Q: The target is a cysteine methyltransferase from a Candidatus Fermentithermobacillaceae bacterium.

Target sequence: MFADIFEIVKQVPPGMVTTYGRIAQMAGYYGASRMVGRAMSEAPPGLPCHRVVNAQGRIAPCWPEQRALLEAEGVSFKANGCVDLAKHLW

Starting nanobody, numbered sequentially: EVQLVESGGGLVQAGGSLRLSCAASGRTSLIYVVGWFRQAPGKERTFVARIVVSDGDTYYADSVKGRFTISRDNAKNTVYLQMNSLKPEDTAIYYCAAITSSPDVPYRLYWGQGTQVTVSS

Here is the predicted structure of the unmutated complex.
Amino acid sequence: MFADIFEIVKQVPPGMVTTYGRIAQMAGYYGASRMVGRAMSEAPPGLPCHRVVNAQGRIAPCWPEQRALLEAEGVSFKANGCVDLAKHLW
Amino acid sequence: EVQLVESGGGLVQAGGSLRLSCAASGRTSLIYVVGWFRQAPGKERTFVARIVVSDGDTYYADSVKGRFTISRDNAKNTVYLQMNSLKPEDTAIYYCAAITSSPDVPYRLYWGQGTQVTVSS
Repeated sequence: MFADIFEIVKQVPPGMVTTYGRIAQMAGYYGASRMVGRAMSEAPPGLPCHRVVNAQGRIAPCWPEQRALLEAEGVSFKANGCVDLAKHLW
Repeated sequence: EVQLVESGGGLVQAGGSLRLSCAASGRTSLIYVVGWFRQAPGKERTFVARIVVSDGDTYYADSVKGRFTISRDNAKNTVYLQMNSLKPEDTAIYYCAAITSSPDVPYRLYWGQGTQVTVSS
């Protein structure tokens, strides 16, 4: 059911991020960003889910390691704690 | 389990060069990305450069682009940071970092102990 979403997520390169809304659009599920969020909770453990953020670049609140993983790949953060999407949006 | 050991730090005059090494041991076949960070006194740790193991793709912070080169020796599981045209603002503890990737486990991040680089004017 979520295989199309997972295939898109697999393609996000290190040092880049994408958003729930952009994944929904690429998979043909227009306006279904919440469905993408649910799909991420069911993702296989090897998927680069850390590279998925919300429309403002905000990371998941219950995932303390997400920021460190992104930083180690070269992703920069703004002072408000969001990813600098101008530099890193895929 | 991955262990990272940095070496090659030291004191150097502005305009000089240093080469840092990051030797990886343990489950090194799972390493997907290796990178360098640095931390100046009283500052937060910031990104310097990283290399993707599978294809050798590199990415650099703007402040070091054109002066620093990251490279990897696959046979020795070692990543290098060649630092040329060093400036006093490059003074920091330099940390190696590695991310492991596997279909069966989440992405995981490992850090080295750091090596000091001091650039005098």

A: Every structure here, and every gain, loss or lack of effect, is a computational estimate rather than a measurement.

Q: What does Y107H/R108P do in the nanobody's CDR3?

A: It is far inferior by the score. Binder Y107 originally lies against target G46, L47, P48, H50 and L69, while R108 grazes L69. The variant cannot be placed reliably. Histidine offers less nonpolar surface and proline constrains the backbone, so either could be responsible.

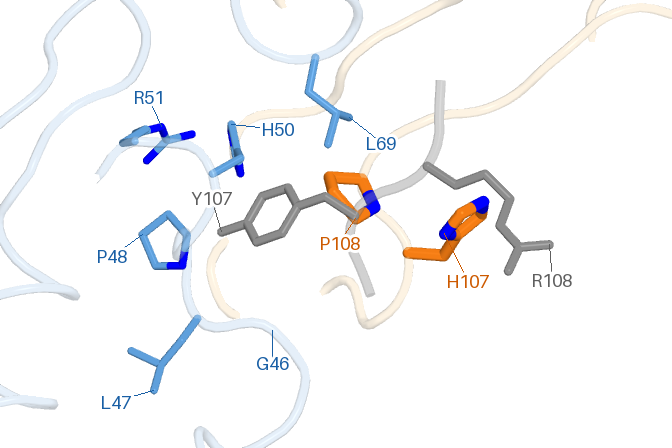
Y107H/R108P near target G46, L47, P48, H50, R51 and L69, with old side chains gray, new ones orange and target residues blue. The close-ups each come from a single predicted structure, whose polar contacts are dashed; the text follows the consensus of the predictions, so the two can differ.

Q: And S101V, in the same loop?

A: The modelled interaction gets stronger, and this variant becomes the template for further changes. Serine makes no consistent contact, whereas valine rests against target G46. Glycine leaves its backbone exposed, which probably suits a compact nonpolar neighbor.

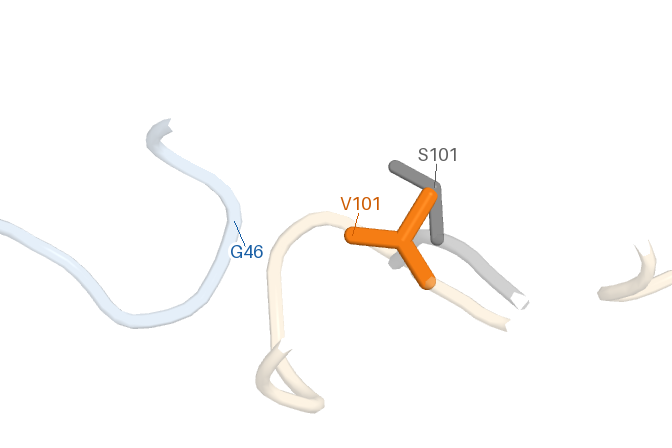
S101V beside target G46.

Q: How does Y32I/R50K/Y59L fare?

A: It is expected to be a much weaker binder. In the template, CDR1's Y32 touches target P14 and hydrogen-bonds to R51. In CDR2, R50 lies along target E73 and hydrogen-bonds to its backbone, while Y59 covers G74. No dependable pose remains. Isoleucine cannot make tyrosine's hydrogen bond and lysine lacks arginine's flat bonding group, but the effects cannot be separated.

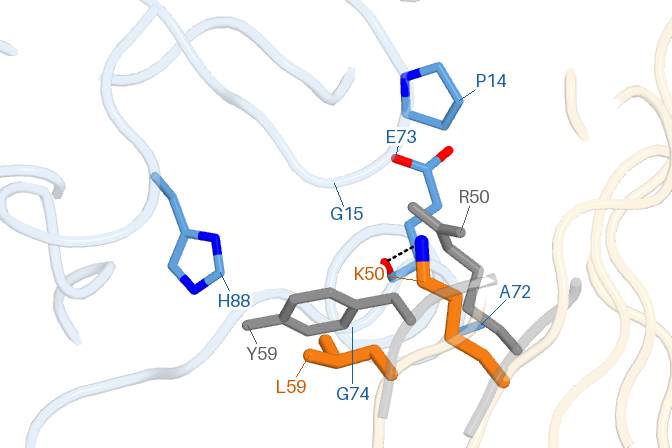
R50K and Y59L with target P14, G15, A72, E73, G74 and H88.

Q: What about V33H/V105Y/P106Y?

A: The modelled interaction gets far weaker. Beforehand, CDR1's V33 skims target A72, while in CDR3 V105 skims P45 and G46 and P106 sits against P45. The variant's placement is uncertain, though three bulkier rings might crowd the interface or reshape the loops.

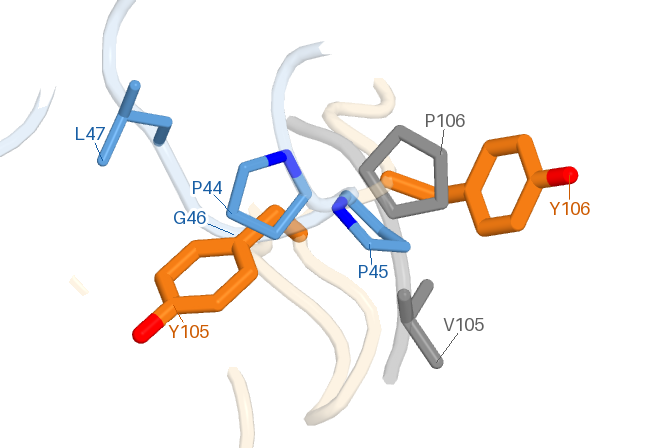
V105Y and P106Y overlaid on the template's pose, near target P44, P45, G46 and L47.

Q: What comes of V53W/D104S/V105E?

A: This variant is superior by the score and becomes the template. The contacts do not explain why. CDR2 position 53 has no lasting contact either way, and CDR3 positions 104 and 105 keep only their faint touch on target P45 and, for 105, G46.

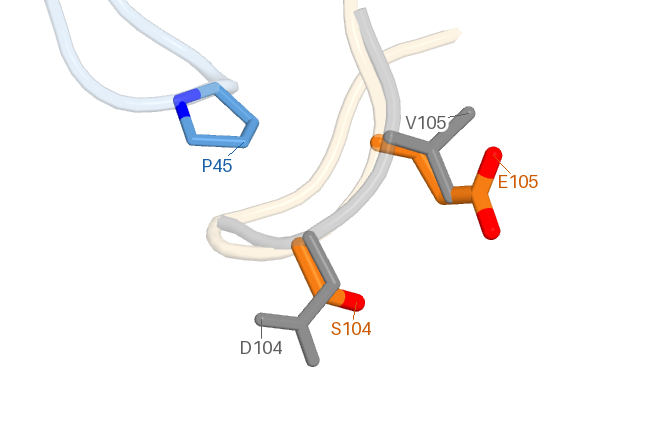
V105E and D104S near target P45.

Q: Does S102V/P106D make a difference in CDR3?

A: It is expected to bind much more weakly. Both original residues brush target P45 and G46. V102 brushes only G46, D106 has no regular contact, and binder Y107 loses its hold on G46. Removing proline may loosen the loop that positions Y107, though valine could contribute too.

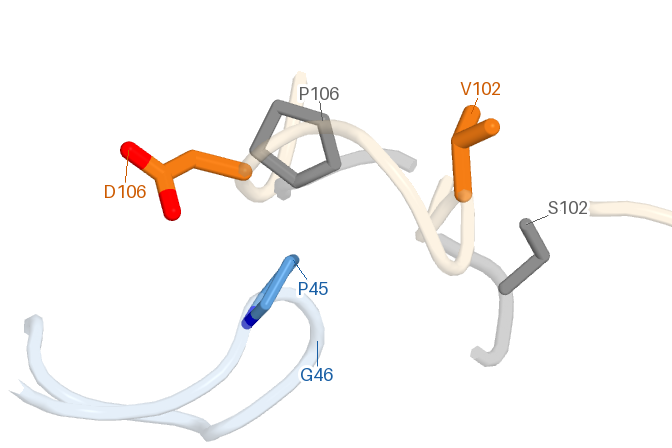
P106D and S102V near target P45 and G46.

Q: How about Y32V/I99F/Y107W?

A: By the score it is far inferior. It replaces Y32's hydrogen bond to target R51, CDR3 residue I99's fit against target L69, A72 and E73, and Y107's broad contact all at once. With no trustworthy pose, the lost bond and crowding by larger rings are only possible explanations.

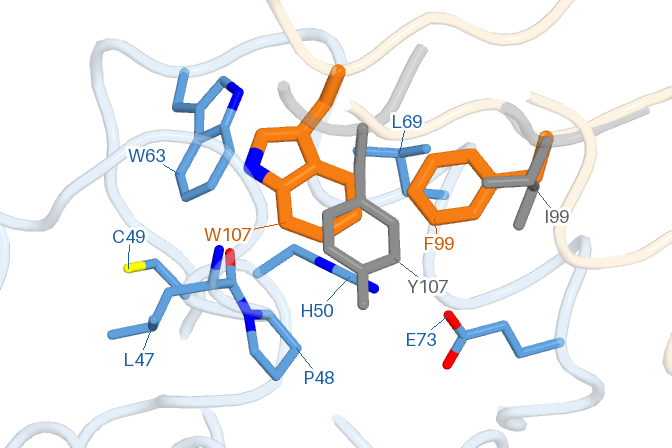
Y107W and I99F overlaid on the template's pose, with target L47, P48, C49, H50, W63, L69 and E73.

Q: What happens with R50Q/Y59F/S102G?

A: The modelled interaction weakens greatly, and the variant finds no convincing position. In the template, R50 bonds to the backbone of target E73, Y59 covers G74, and S102 grazes P45 and G46. Glutamine is shorter than arginine and uncharged, and glycine may make CDR3 floppier, but no change is isolated.

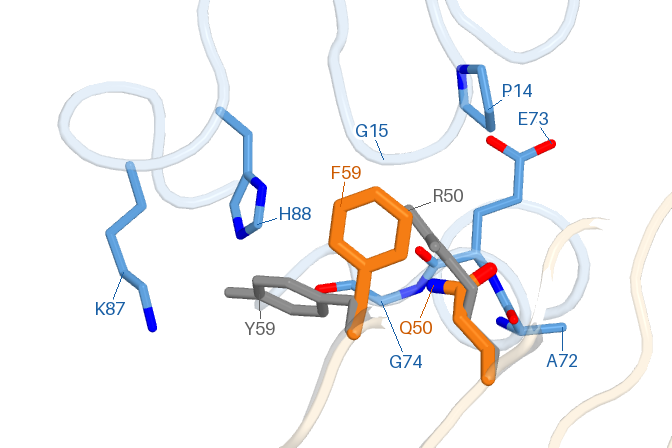
R50Q and Y59F overlaid on the template's pose, with target P14, G15, A72, E73, G74, K87 and H88.

Q: And Y32R/I99L/R108L?

A: A much weaker binder is expected. The template's Y32 bonds to target R51, I99 fits against L69, A72 and E73, and R108 skims L69. The new arrangement is unresolved. Arginine at 32 would put a positive charge near target R51, a plausible but unproven source of trouble.

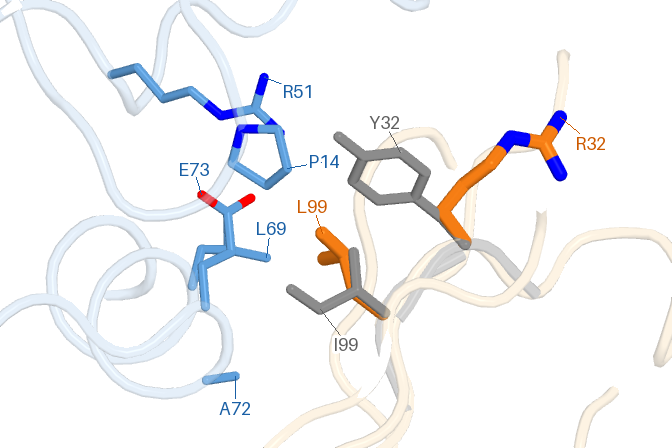
I99L and Y32R overlaid on the template's pose, with target P14, R51, L69, A72 and E73.

Q: What does I99L/V101S do?

A: It is inferior by the score. L99 keeps target A72 and E73 but loses L69, and S101 gives up G46. Elsewhere, binder Y32 gains target E73 and V33 gains A72. Framework F37 trades target A72 for A68, framework F47 leaves G74, and R50 no longer lies along E73. Undoing the earlier valine gain probably explains some of the loss, and leucine's different branching may shift the fit.

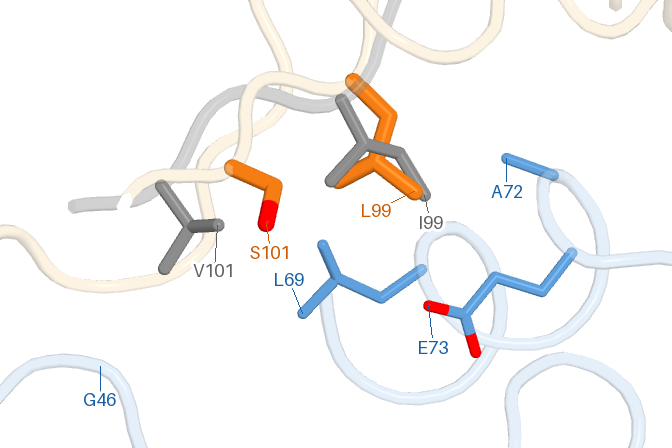
I99L and V101S with target G46, L69, A72 and E73.

Q: What about I31L/V33I in CDR1?

A: The modelled interaction strengthens, making this the new template. Position 31 has no persistent contact before or after. Where V33 only skims target A72, I33 settles against E73, while binder I99 loses its E73 contact. Isoleucine's extra carbon may improve the fit, although I31L could help indirectly.

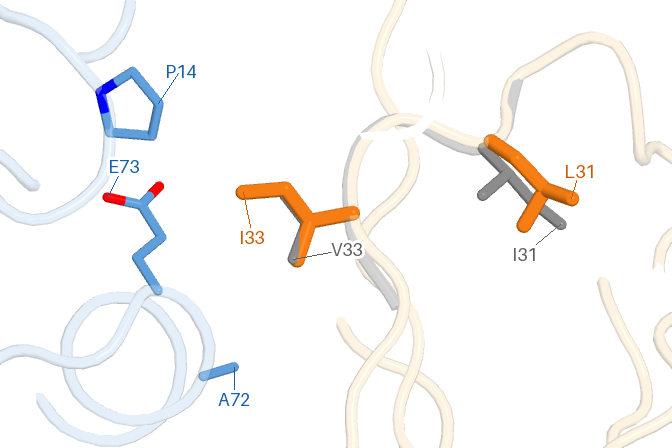
V33I and I31L with target P14, A72 and E73.

Q: How does P103Q/E105I compare?

A: It is about level by the score, so the template stays. Both CDR3 residues go from brushing target P45 and G46 to brushing only P45. Such marginal contact may explain why very different side chains are tolerated.

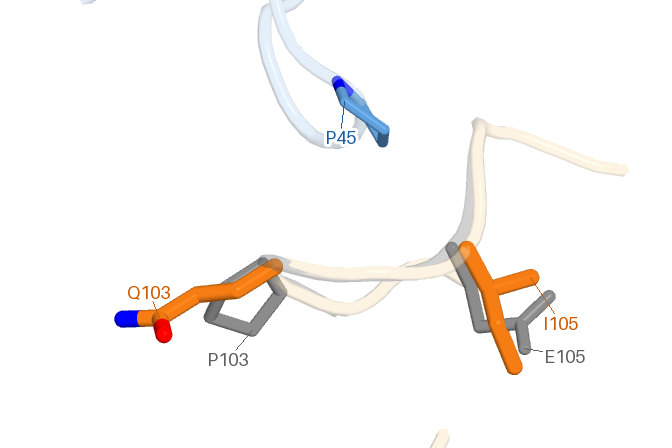
E105I and P103Q near target P45.

Q: And P103S alone?

A: The modelled interaction is essentially unchanged, and the change is not kept. Serine retains proline's light touch on target P45 but not on G46, suggesting the ring matters little here.

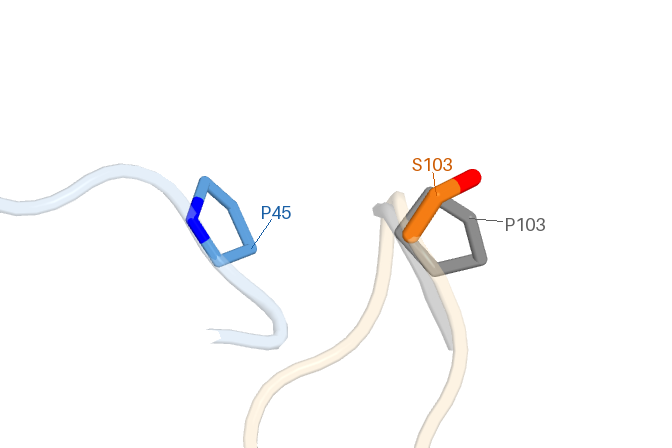
P103S near target P45.

Q: What is the result of V101G/S102Y/Y107W?

A: It is expected to be a weaker binder. W107 keeps all of tyrosine's partners and adds a hydrogen bond to the backbone of target L47. Binder E105 gains a backbone-to-backbone bond with target G46, and P106 closes on P45. However, G101 only grazes G46, and Y102 grazes G46 without serine's touch on P45. Losing valine, or other costs in the loop, may outweigh the new bonds. Tryptophan can apparently fit, but its own effect is unknown.

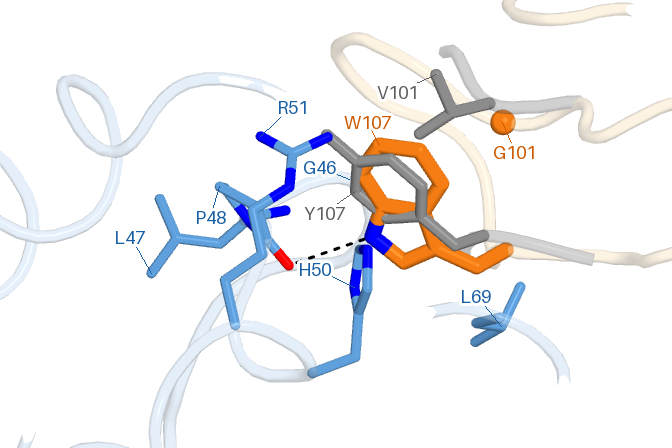
Y107W and V101G with target G46, L47, P48, H50, R51 and L69.

Q: What does Y59F do by itself?

A: It is roughly equal by the score, and the template stands. Phenylalanine covers target G74 as tyrosine does, so the hydroxyl seems dispensable. That points toward R50Q or S102G in the earlier variant containing Y59F.

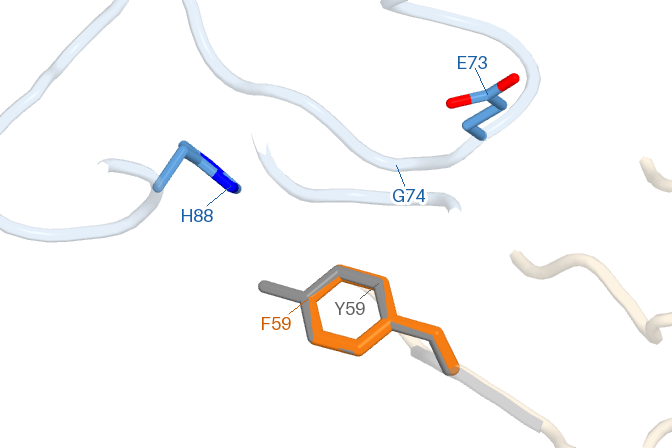
Y59F with target E73, G74 and H88.

Q: And I33M/P106A/L109Y?

A: The modelled interaction becomes far weaker. In the template, I33 meets target E73, P106 skims P45 and G46, and CDR3's L109 rests on A68. The variant has no reliable pose. Tyrosine may be too large beside that target helix, or methionine and alanine may loosen the fit.

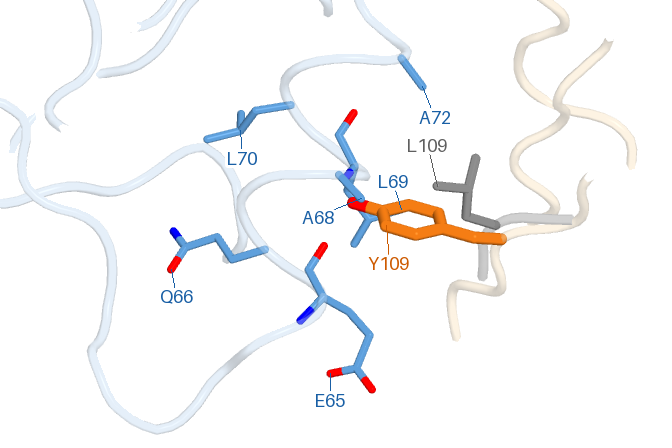
L109Y overlaid on the template's pose, with target E65, Q66, A68, L69, L70 and A72.

Q: Which design is best overall?

A: The template carrying I31L/V33I/V53W/S101V/D104S/V105E. It is expected to be a far stronger binder than the starting nanobody, and its interface is predicted with confidence.

Its sequence: EVQLVESGGGLVQAGGSLRLSCAASGRTSLLYIVGWFRQAPGKERTFVARIVWSDGDTYYADSVKGRFTISRDNAKNTVYLQMNSLKPEDTAIYYCAAITVSPSEPYRLYWGQGTQVTVSS

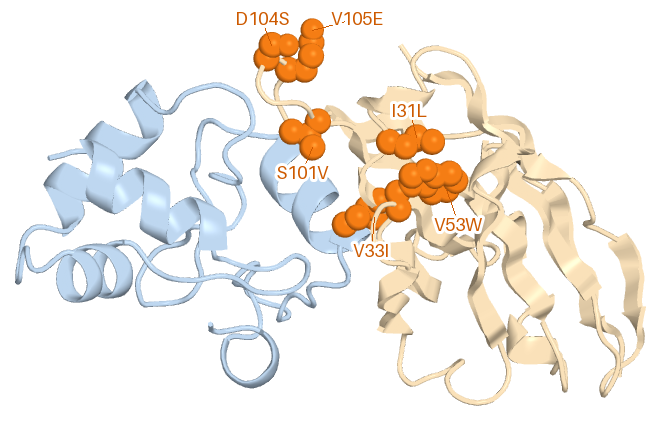
The final complex, with the target pale blue, the binder pale orange and side chains that differ from the start as orange spheres.

Q: What does this target want from a binder?

A: The predictions favor nonpolar side chains across the target helix from A68 to E73 and the loops beside it. Binder I33, F37, I99 and L109 cover the helix, and the rings of F47 and Y59 cover target G74, with phenylalanine doing equally well at 59. A large aromatic at 107, tyrosine in the best design, spans target G46 to P48, H50 and L69. Valine at 101, against target G46, is the only gain traced to a single change. Binder Y32 and R50 supply hydrogen bonds to target R51 and the E73 backbone.

The predictions discourage shrinking V101 or replacing Y32, R50, I99, Y107 or P106, though those losses all come from combined changes. They also caution against trading close nonpolar contact for extra hydrogen bonds. Binder positions 103 and, less certainly, 105 offer more freedom.